The target is a nuclear transport factor 2 family protein from Roseobacteraceae.

Target sequence: MTATLKDVIAEKSRQFEADFAAGDVAALVEGYYTADPVVIGQGIGTFTGPDGASAYFLGAVQDMKTAQLSTTSVQHEGSSAIETGRVVLTPRAGGAGDIHLAYVVVWQNGEDGWKVHMDYFMPAAA

Starting nanobody (VHH), numbered sequentially along the chain: QVQLQESGGGLVQPGGSLRLSCAASGTTIIFRAMGWYRQAPGKERELVASIFLSSQIKYAESVEGRFTISRDNVKNTLYLQMNSLKPEDTAMYYCRDQWYESWGQGTQVTVSS

Computed backbone of the complex, before any changes:
């Protein structure tokens, strides 16, 4: 049975979640992102390239225990796709409550398969 | 409604120390770009220090090495430890979630003999 793009994204999201929970930033960045990604946090900043993405995620896994990704929509356009979705971050600090974000990511299908090239995240309305 | 309450200012001699606190309610600060700003009389507000996550900390050049920004995620409180204070550090100090544009009342720091 041929996997759909939706199935590929779901598999990549589950691997991202596992790598995040393990604190394995190298695996997370290599497996989820293209070789030259751009990660943008609304009101926070821009993290460019594998080093920028790694710097962001090193901080994130230090403060957060888990990330749970949920896809809202996927628009497939040839070798690219736009995914919208939500992230729930669970802080390591007790009593802090979960953090809700929305995201828009651009997937690219290259030699190593589908990976995220652009990742924009923002606070979600509660 | 996000609410930020600054405290811990006061009168201190040059070379002294103070710790400012910013208690937050209505939002958690753990995944927020938080900052301390200051405004001396007749001057524009300036960024003193900012923090996003444990690994993303920036300082103004004039305070680097003397001030330390931190947060307590359980108490939902932002801190500014101010050491080796100079008369030039005299200002009203404000904490801010960089997402929001409004300012609170601040806490006064006065460094004088």
């Amino acid at each position: 049975m041929t996997a759909t793009l939706k199935d590929v994204i779901a598999e990549k999201s589950r691997q991202f979640e596992a790598d995040f929970a393990a604190g394995d930033v190298a695996a997370l960045v290599e497996g989820y992102y293209t070789a030259d990604p751009v990660v943008i946090g609304q009101g926070i900043g821009t993290f460019t390239g594998p080093d920028g993405a790694s710097a962001y995620f090193l901080g994130a896994v230090q403060d957060m225990k888990t990330a749970q990704l949920s896809t809202t929509s996927v628009q497939h356009e040839g070798s690219s796709a736009i995914e919208t979705g939500r992230v729930v971050l669970t802080p390591r600090a007790g009593g802090a409550g979960d953090i809700h974000l929305a995201y828009v990511v651009v997937w690219q299908n290259g030699e190593d398969g589908w990976k995220v090239h652009m990742d924009y995240f923002m606070p979600a309305a509660a | 409604q996000v609410q930020l309450q600054e405290s811990g200012g006061g009168l201190v001699q040059p070379g002294g120390s103070l710790r400012l606190s910013c208690a937050a309610s209505g939002t958690t600060i753990i995944f927020r770009a938080m900052g301390w700003y200051r405004q001396a009389p007749g001057k524009e507000r300036e960024l003193v220090a900012s923090i996003f996550l444990s690994s993303q900390i920036k300082y103004a050049e004039s305070v680097e090495g003397r001030f330390t920004i931190s947060r307590d995620n359980v108490k939902n409180t932002l801190y500014l430890q101010m050491n080796s204070l100079k008369p030039e550090d005299t200002a009203m100090y404000y904490c801010r979630d960089q997402w929001y544009e409004s300012w609170g009342q601040g806490t006064q720091v006065t460094v004088s003999s």

All structures and effects on binding described here are computed, and none has been measured.

## Candidate 1: T28H/F31M/L53F/S54R

Four changes are made to the starting design, the initial baseline. In CDR1, the binder's T28 grazes target A96 and I99, while its F31 sits among target Y56, M64, L89, I99, L101 and F121. In CDR2, L53 rests against target Y56, G59, A60 and D63, and binder S54 hydrogen-bonds to that same aspartate.

Predicted affinity is far lower, and the baseline stands. No reliable binding pose emerges. Disturbing both hydrophobic packing and hydrogen bonding is a plausible cause, but no single change can be blamed.

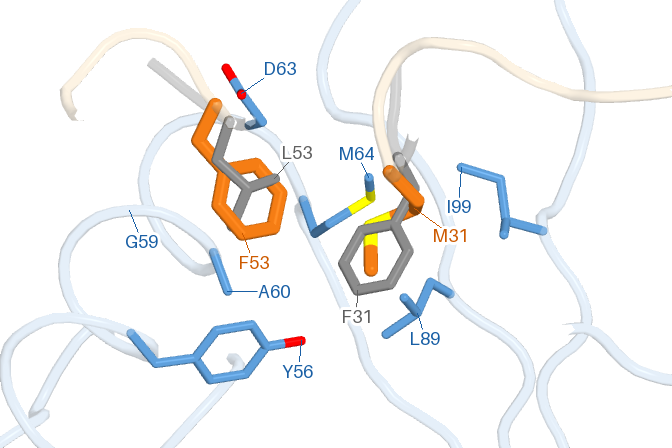
F31M and L53F near target Y56, D63, M64 and I99, with old side chains in gray, new ones in orange and target residues in blue. Here and below, any dashes link polar atoms that lie close in one sampled model; the text follows the consensus of the predictions, so the two can differ.

## Candidate 2: L53Y

Tyrosine replaces the binder leucine that lies against the helical target residues Y56, G59, A60 and D63. This change alone gives a much lower predicted affinity and is discarded. The nanobody can no longer be placed with confidence. Glycine and alanine let a neighbour approach a helix closely, and there may be too little room here for a long, rigid aromatic side chain.

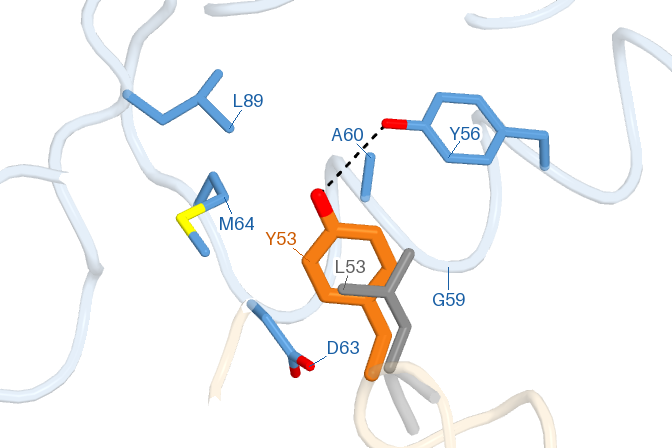
L53Y beside target Y56, G59, A60 and D63.

## Candidate 3: T28V

Binder T28, in only marginal contact with target A96 and I99, becomes valine. Predicted affinity is lower, so threonine stays. The modelled pose is uncertain, and the slight original contacts do not explain the loss. Since valine has nearly the same shape but no hydroxyl, that polar group may help by interacting with water or supporting CDR1.

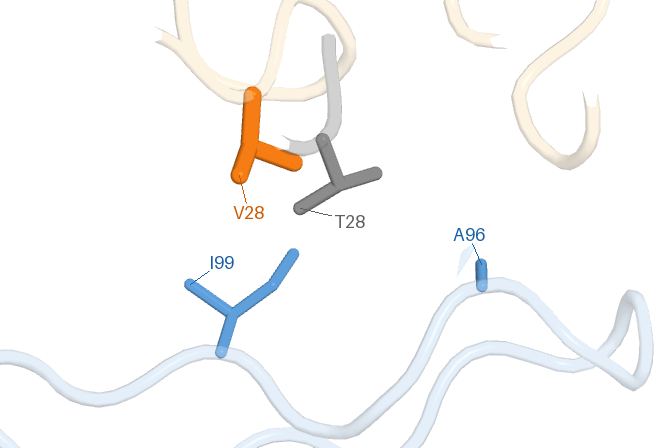
T28V with target A96 and I99.

## Candidate 4: S55T

In CDR2, S55 just reaches target A55 and G59, and changing it to threonine adds a methyl group while keeping the hydroxyl. The candidate has higher predicted affinity and becomes the baseline. Binder T55 now sits firmly against target G59. The added methyl probably fills some of the space over the helix where glycine has no side chain.

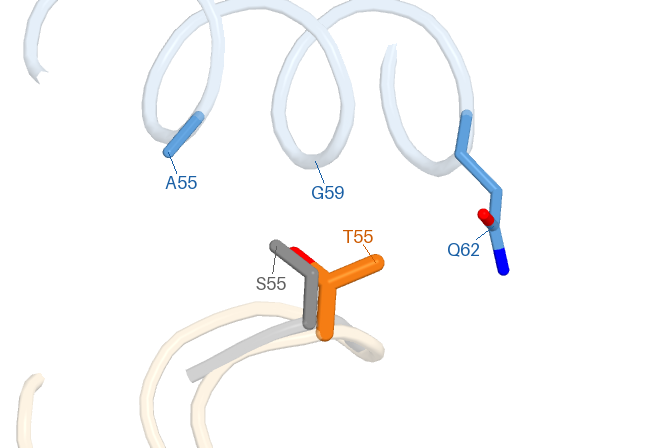
S55T alongside target A55, G59 and Q62.

## Candidate 5: S54G

Glycine replaces binder S54, which holds target D63 through both backbone and side-chain hydrogen bonds. Against the baseline carrying S55T, predicted affinity is lower, and serine is retained.

G54 only brushes the aspartate, and both bonds are gone. Elsewhere, binder Q56 gains contact with target F47, and binder W99 with target I44, apparently without making up the loss. Glycine removes the hydroxyl and may also loosen the turn that presents the backbone to the carboxylate.

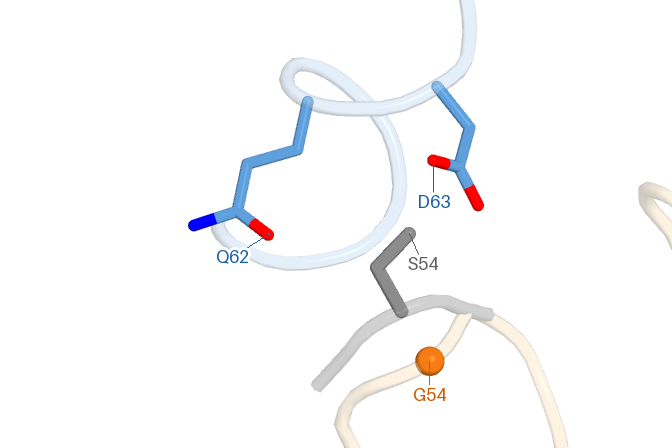
S54G next to target Q62 and D63.

## Candidate 6: L53I

Binder L53, lying along target Y56, G59, A60 and D63, is exchanged for its isomer. Predicted affinity is far lower, and the change is dropped. No dependable pose is found. Isoleucine matches leucine in size and hydrophobicity but branches closer to the backbone. Together with L53Y, this suggests that the site depends on leucine's particular shape.

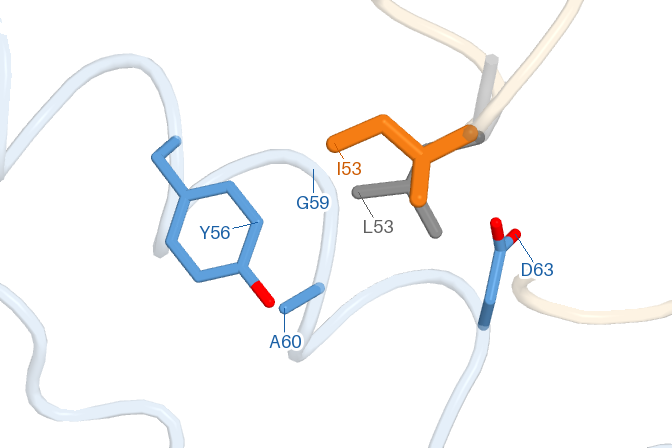
L53I against target Y56, G59, A60 and D63.

## Candidate 7: F31L

Leucine takes the place of binder F31, whose ring is surrounded by target Y56, M64, L89, I99, L101 and F121. The result is a far lower predicted affinity, leaving the baseline as it is. The complex is too uncertain to assign new contacts. Leucine is hydrophobic but smaller and not flat, so it probably underfills this pocket and gives up interactions with its aromatic lining.

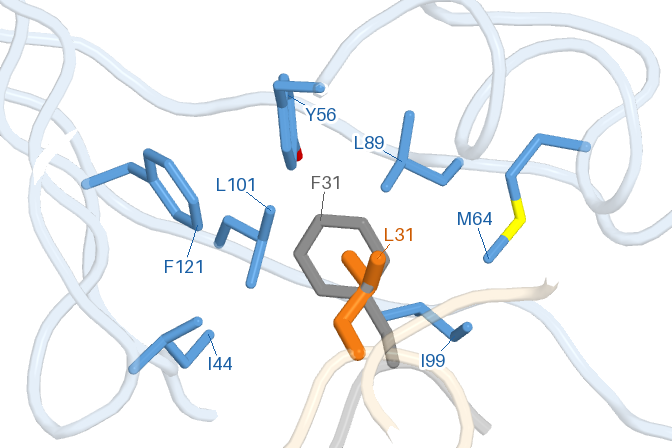
F31L among target Y56, M64, L89, I99, L101 and F121.

## Candidate 8: F31L/A33F/F52W/W99L

These changes span all three binding loops. In the baseline, F31 fills the hydrophobic pocket, A33 meets target I44, binder F52 leans on target I44 and Y56, and binder W99 lies against target Q42.

Predicted affinity is much lower, and none of the changes is kept. The binding mode is unresolved. F31L is damaging enough alone to account for this, so little can be learned about the other three.

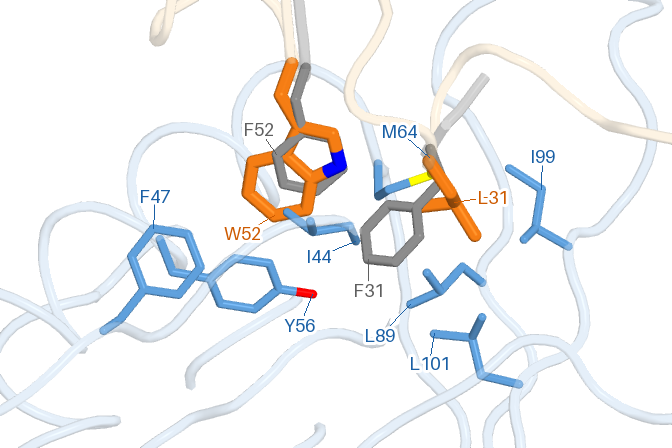
F31L and F52W with target I44, F47, Y56, M64 and L101.

## Candidate 9: F52L

The binder's F52, whose ring covers target I44 and Y56, is reduced to leucine. Here predicted affinity is far lower, and phenylalanine remains. The candidate has no trustworthy pose. A broad ring may be needed to bridge the target's strand at I44 and its helix at Y56, a gap that leucine would span less well.

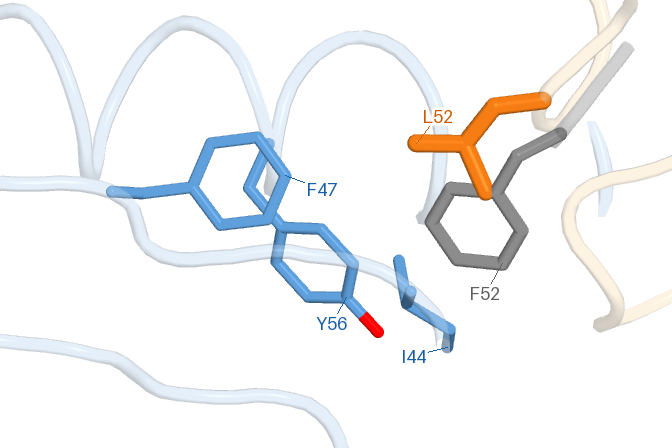
F52L near target I44, F47 and Y56.

## Candidate 10: T28D/I30E/F31W/S54N

In the baseline, binder T28 skims target I99, and binder I30 contacts target P91, A96 and I99. Both become acidic, while the pocket residue F31 grows to tryptophan and S54, the partner of target D63, becomes asparagine.

The combination has far lower predicted affinity and is set aside. No clear pose results. Charges beside a nonpolar patch, an oversized ring and altered hydrogen-bond geometry could each contribute, and their effects cannot be separated.

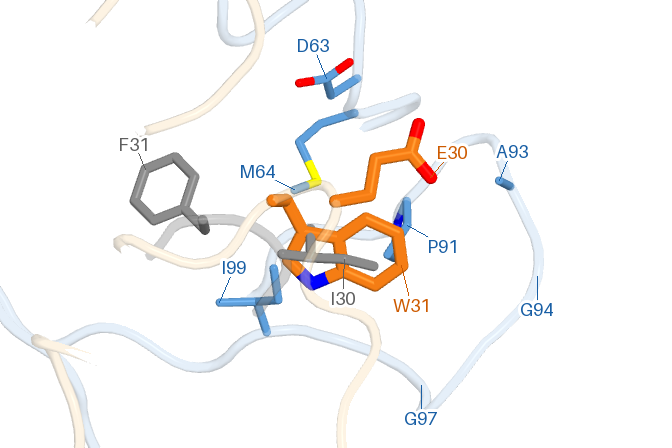
F31W and I30E with target D63, M64, P91 and I99.

## Candidate 11: F31I/L53Q/S54N/T55V

Isoleucine replaces the binder's pocket-filling F31, and three consecutive CDR2 residues change with it. These face the target helix: L53 contacts its Y56, G59, A60 and D63, while binder S54 bonds to target D63 and binder T55 covers target G59.

Predicted affinity is again much lower, so the baseline holds. The prediction settles on no reliable arrangement. Losing the pocket ring and the leucine fits the earlier single changes, but the roles of S54N and T55V remain unknown.

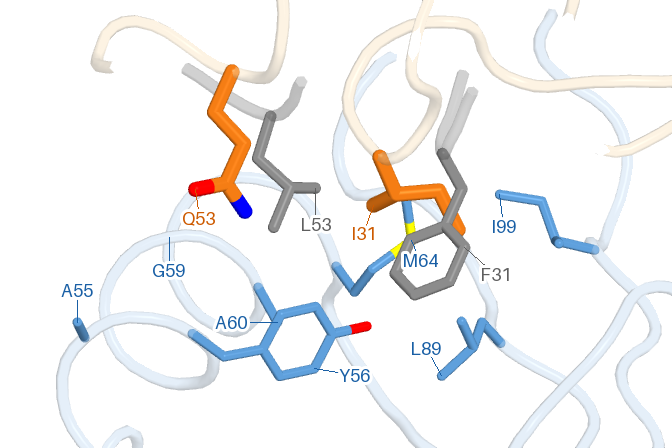
F31I and L53Q beside target Y56, G59, A60, M64 and L89.

## Candidate 12: I30S/Q56F/Q98N/W99V

Binder I30 rests on target P91, A96 and I99, and binder Q56 lightly touches target F47 and A55. In CDR3, Q98 grazes target G43, and the binder's W99 contacts target Q42. With all four replaced, predicted affinity is higher, and these changes join S55T in the baseline.

The new F56 lies against target F47, A55 and Y56, and V99 meets target P123. Binder S30 has only faint contact with target M64, P91 and I99, while binder N98 still just reaches target G43. The binder's T28 also settles against target I99. The added aromatic packing is a plausible source of the gain, although no candidate isolates it.

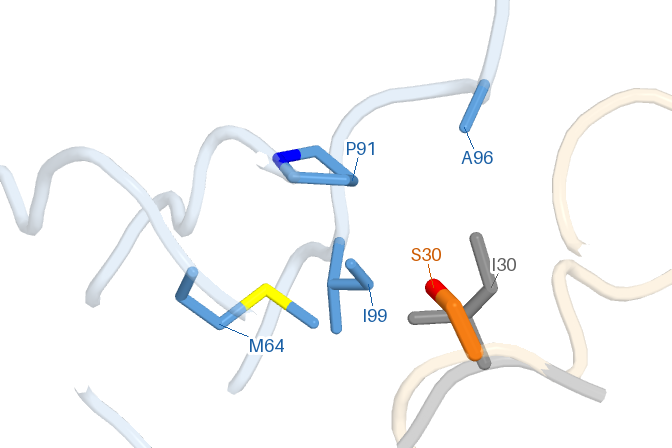
I30S near target M64, P91, A96 and I99.

## Candidate 13: R32Y

Tyrosine replaces R32 in CDR1, where arginine makes only glancing contact with target P123. Predicted affinity is higher, and R32Y is carried forward.

Y32 lies across target I99, L101 and P123. Other contacts form too: binder F52 with target F47, binder L53 once more with target Y56, and binder V99 with target G43. A ring likely suits this nonpolar surface beside the pocket better than a flexible, charged chain does, and it may help seat the neighbouring loops.

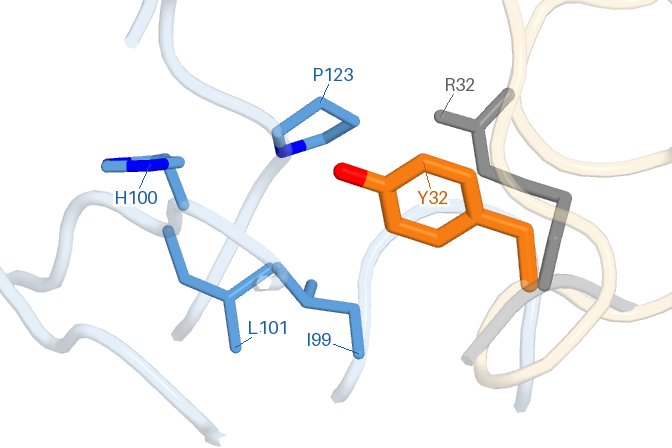
R32Y with target I99, H100, L101 and P123.

## Candidate 14: N98G

Binder N98, which scarcely reaches target G43, loses its side chain. Compared with the new baseline, predicted affinity is lower, and asparagine is kept.

G98 has the same slight contact, but binder V99 loses its packing against target G43 and I44, as does binder Y32 against target I99. The cost therefore seems indirect: glycine may make CDR3 more flexible and less able to position nearby side chains.

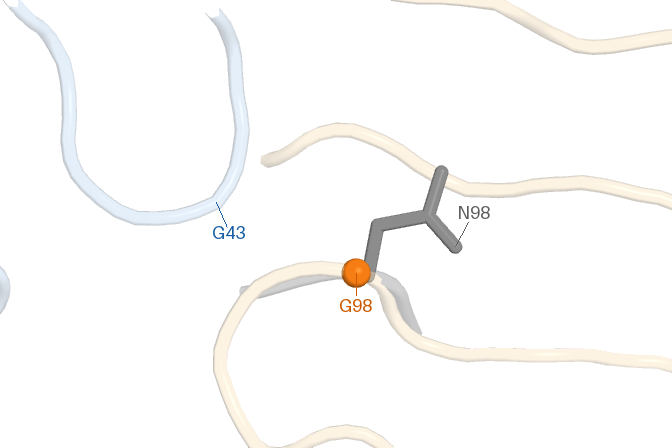
N98G beside target G43.

## Candidate 15: T28I/A33V/F52D/Y100F

All four binder positions touch the target, with T28 on its I99, A33 on its I44, F52 across its I44, F47 and Y56, and Y100 on its P123. Changing them together makes predicted affinity far lower, and the candidate is rejected.

No pose is secure enough to interpret. F52D is a likely contributor, since it puts a charge against a hydrophobic patch where even leucine fares poorly, but the other changes may add to the loss.

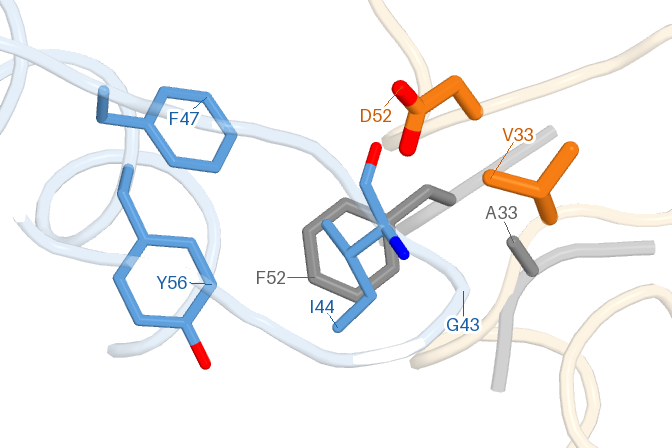
A33V and F52D near target G43, I44, F47 and Y56.

## Candidate 16: E101D

The binder's E101, in CDR3, has no persistent contact with the target, and aspartate keeps its charge on a shorter side chain. Predicted affinity comes out lower, so glutamate stays.

D101 makes no steady contact either, yet packing is lost between binder F31 and target Y56, binder Y32 and target L101, and binder V99 and target G43. Direct contacts do not explain this. Glutamate may help organise the loops from within the nanobody.

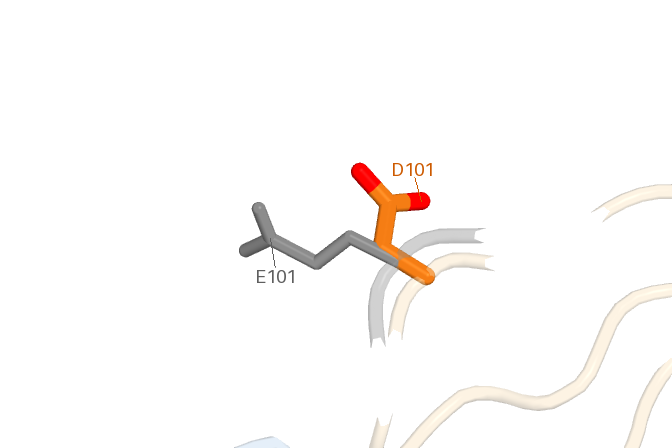
E101D in the binder, with no target residue close enough to be drawn.

## Candidate 17: S54N/N98L/V99T/Y100M

Binder S54, hydrogen-bonded to target D63, changes along with three CDR3 residues. Of these, N98 brushes target G43, V99 contacts target G43, I44 and P123, and Y100 also rests on that proline.

Predicted affinity is far lower, and the baseline is unchanged. Without a reliable pose, the cause is uncertain. Asparagine may disrupt the bonds to the aspartate, while a more polar residue at binder position 99 and the loss of the ring at 100 could weaken CDR3 packing.

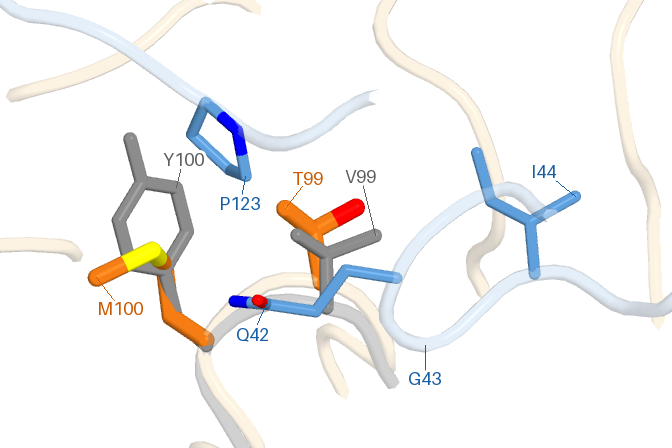
V99T and Y100M, overlaid on the baseline pose, with target Q42, G43, I44 and P123.

## What the target favors

The best design is candidate 13, which carries I30S/R32Y/S55T/Q56F/Q98N/W99V. Its predicted affinity is far higher than that of the starting nanobody, and its interface is modelled with confidence.

Final sequence: QVQLQESGGGLVQPGGSLRLSCAASGTTISFYAMGWYRQAPGKERELVASIFLSTFIKYAESVEGRFTISRDNVKNTLYLQMNSLKPEDTAMYYCRDNVYESWGQGTQVTVSS

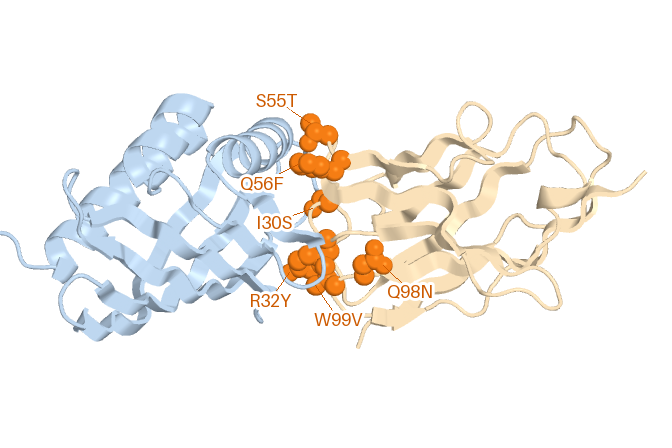
The final complex, with the target in pale blue, the binder in pale orange and side chains that differ from the start as orange spheres.

The predictions favor a binder that covers the target's hydrophobic surface with well-fitted rings. Binder F31 fills the pocket formed by target Y56, M64, L89, I99, L101 and F121, and binder F52 bridges target I44, F47 and Y56. Leucine is a poor substitute for either. Binder Y32 extends this coverage over target I99, L101 and P123. The binder's F56 and V99 add packing nearby, though their benefit is seen only within a group of changes, and its A33 and Y100 contact target I44 and P123 respectively.

Along the target helix, the predictions favor leucine at binder position 53, serine at 54 and threonine at 55. Target D63 is the polar anchor, accepting hydrogen bonds from binder S54 and forming a salt bridge with R71 of the nanobody framework.

Predicted affinity is lower when the core rings shrink, when binder L53 is enlarged or branched differently, or when the hydrogen bonds to target D63 are removed. Peripheral binder positions also deserve care, since the predictions prefer threonine to valine at 28, asparagine to glycine at 98 and glutamate to aspartate at 101. The changes expected to help are those that leave the core intact and turn glancing contacts around it into close packing.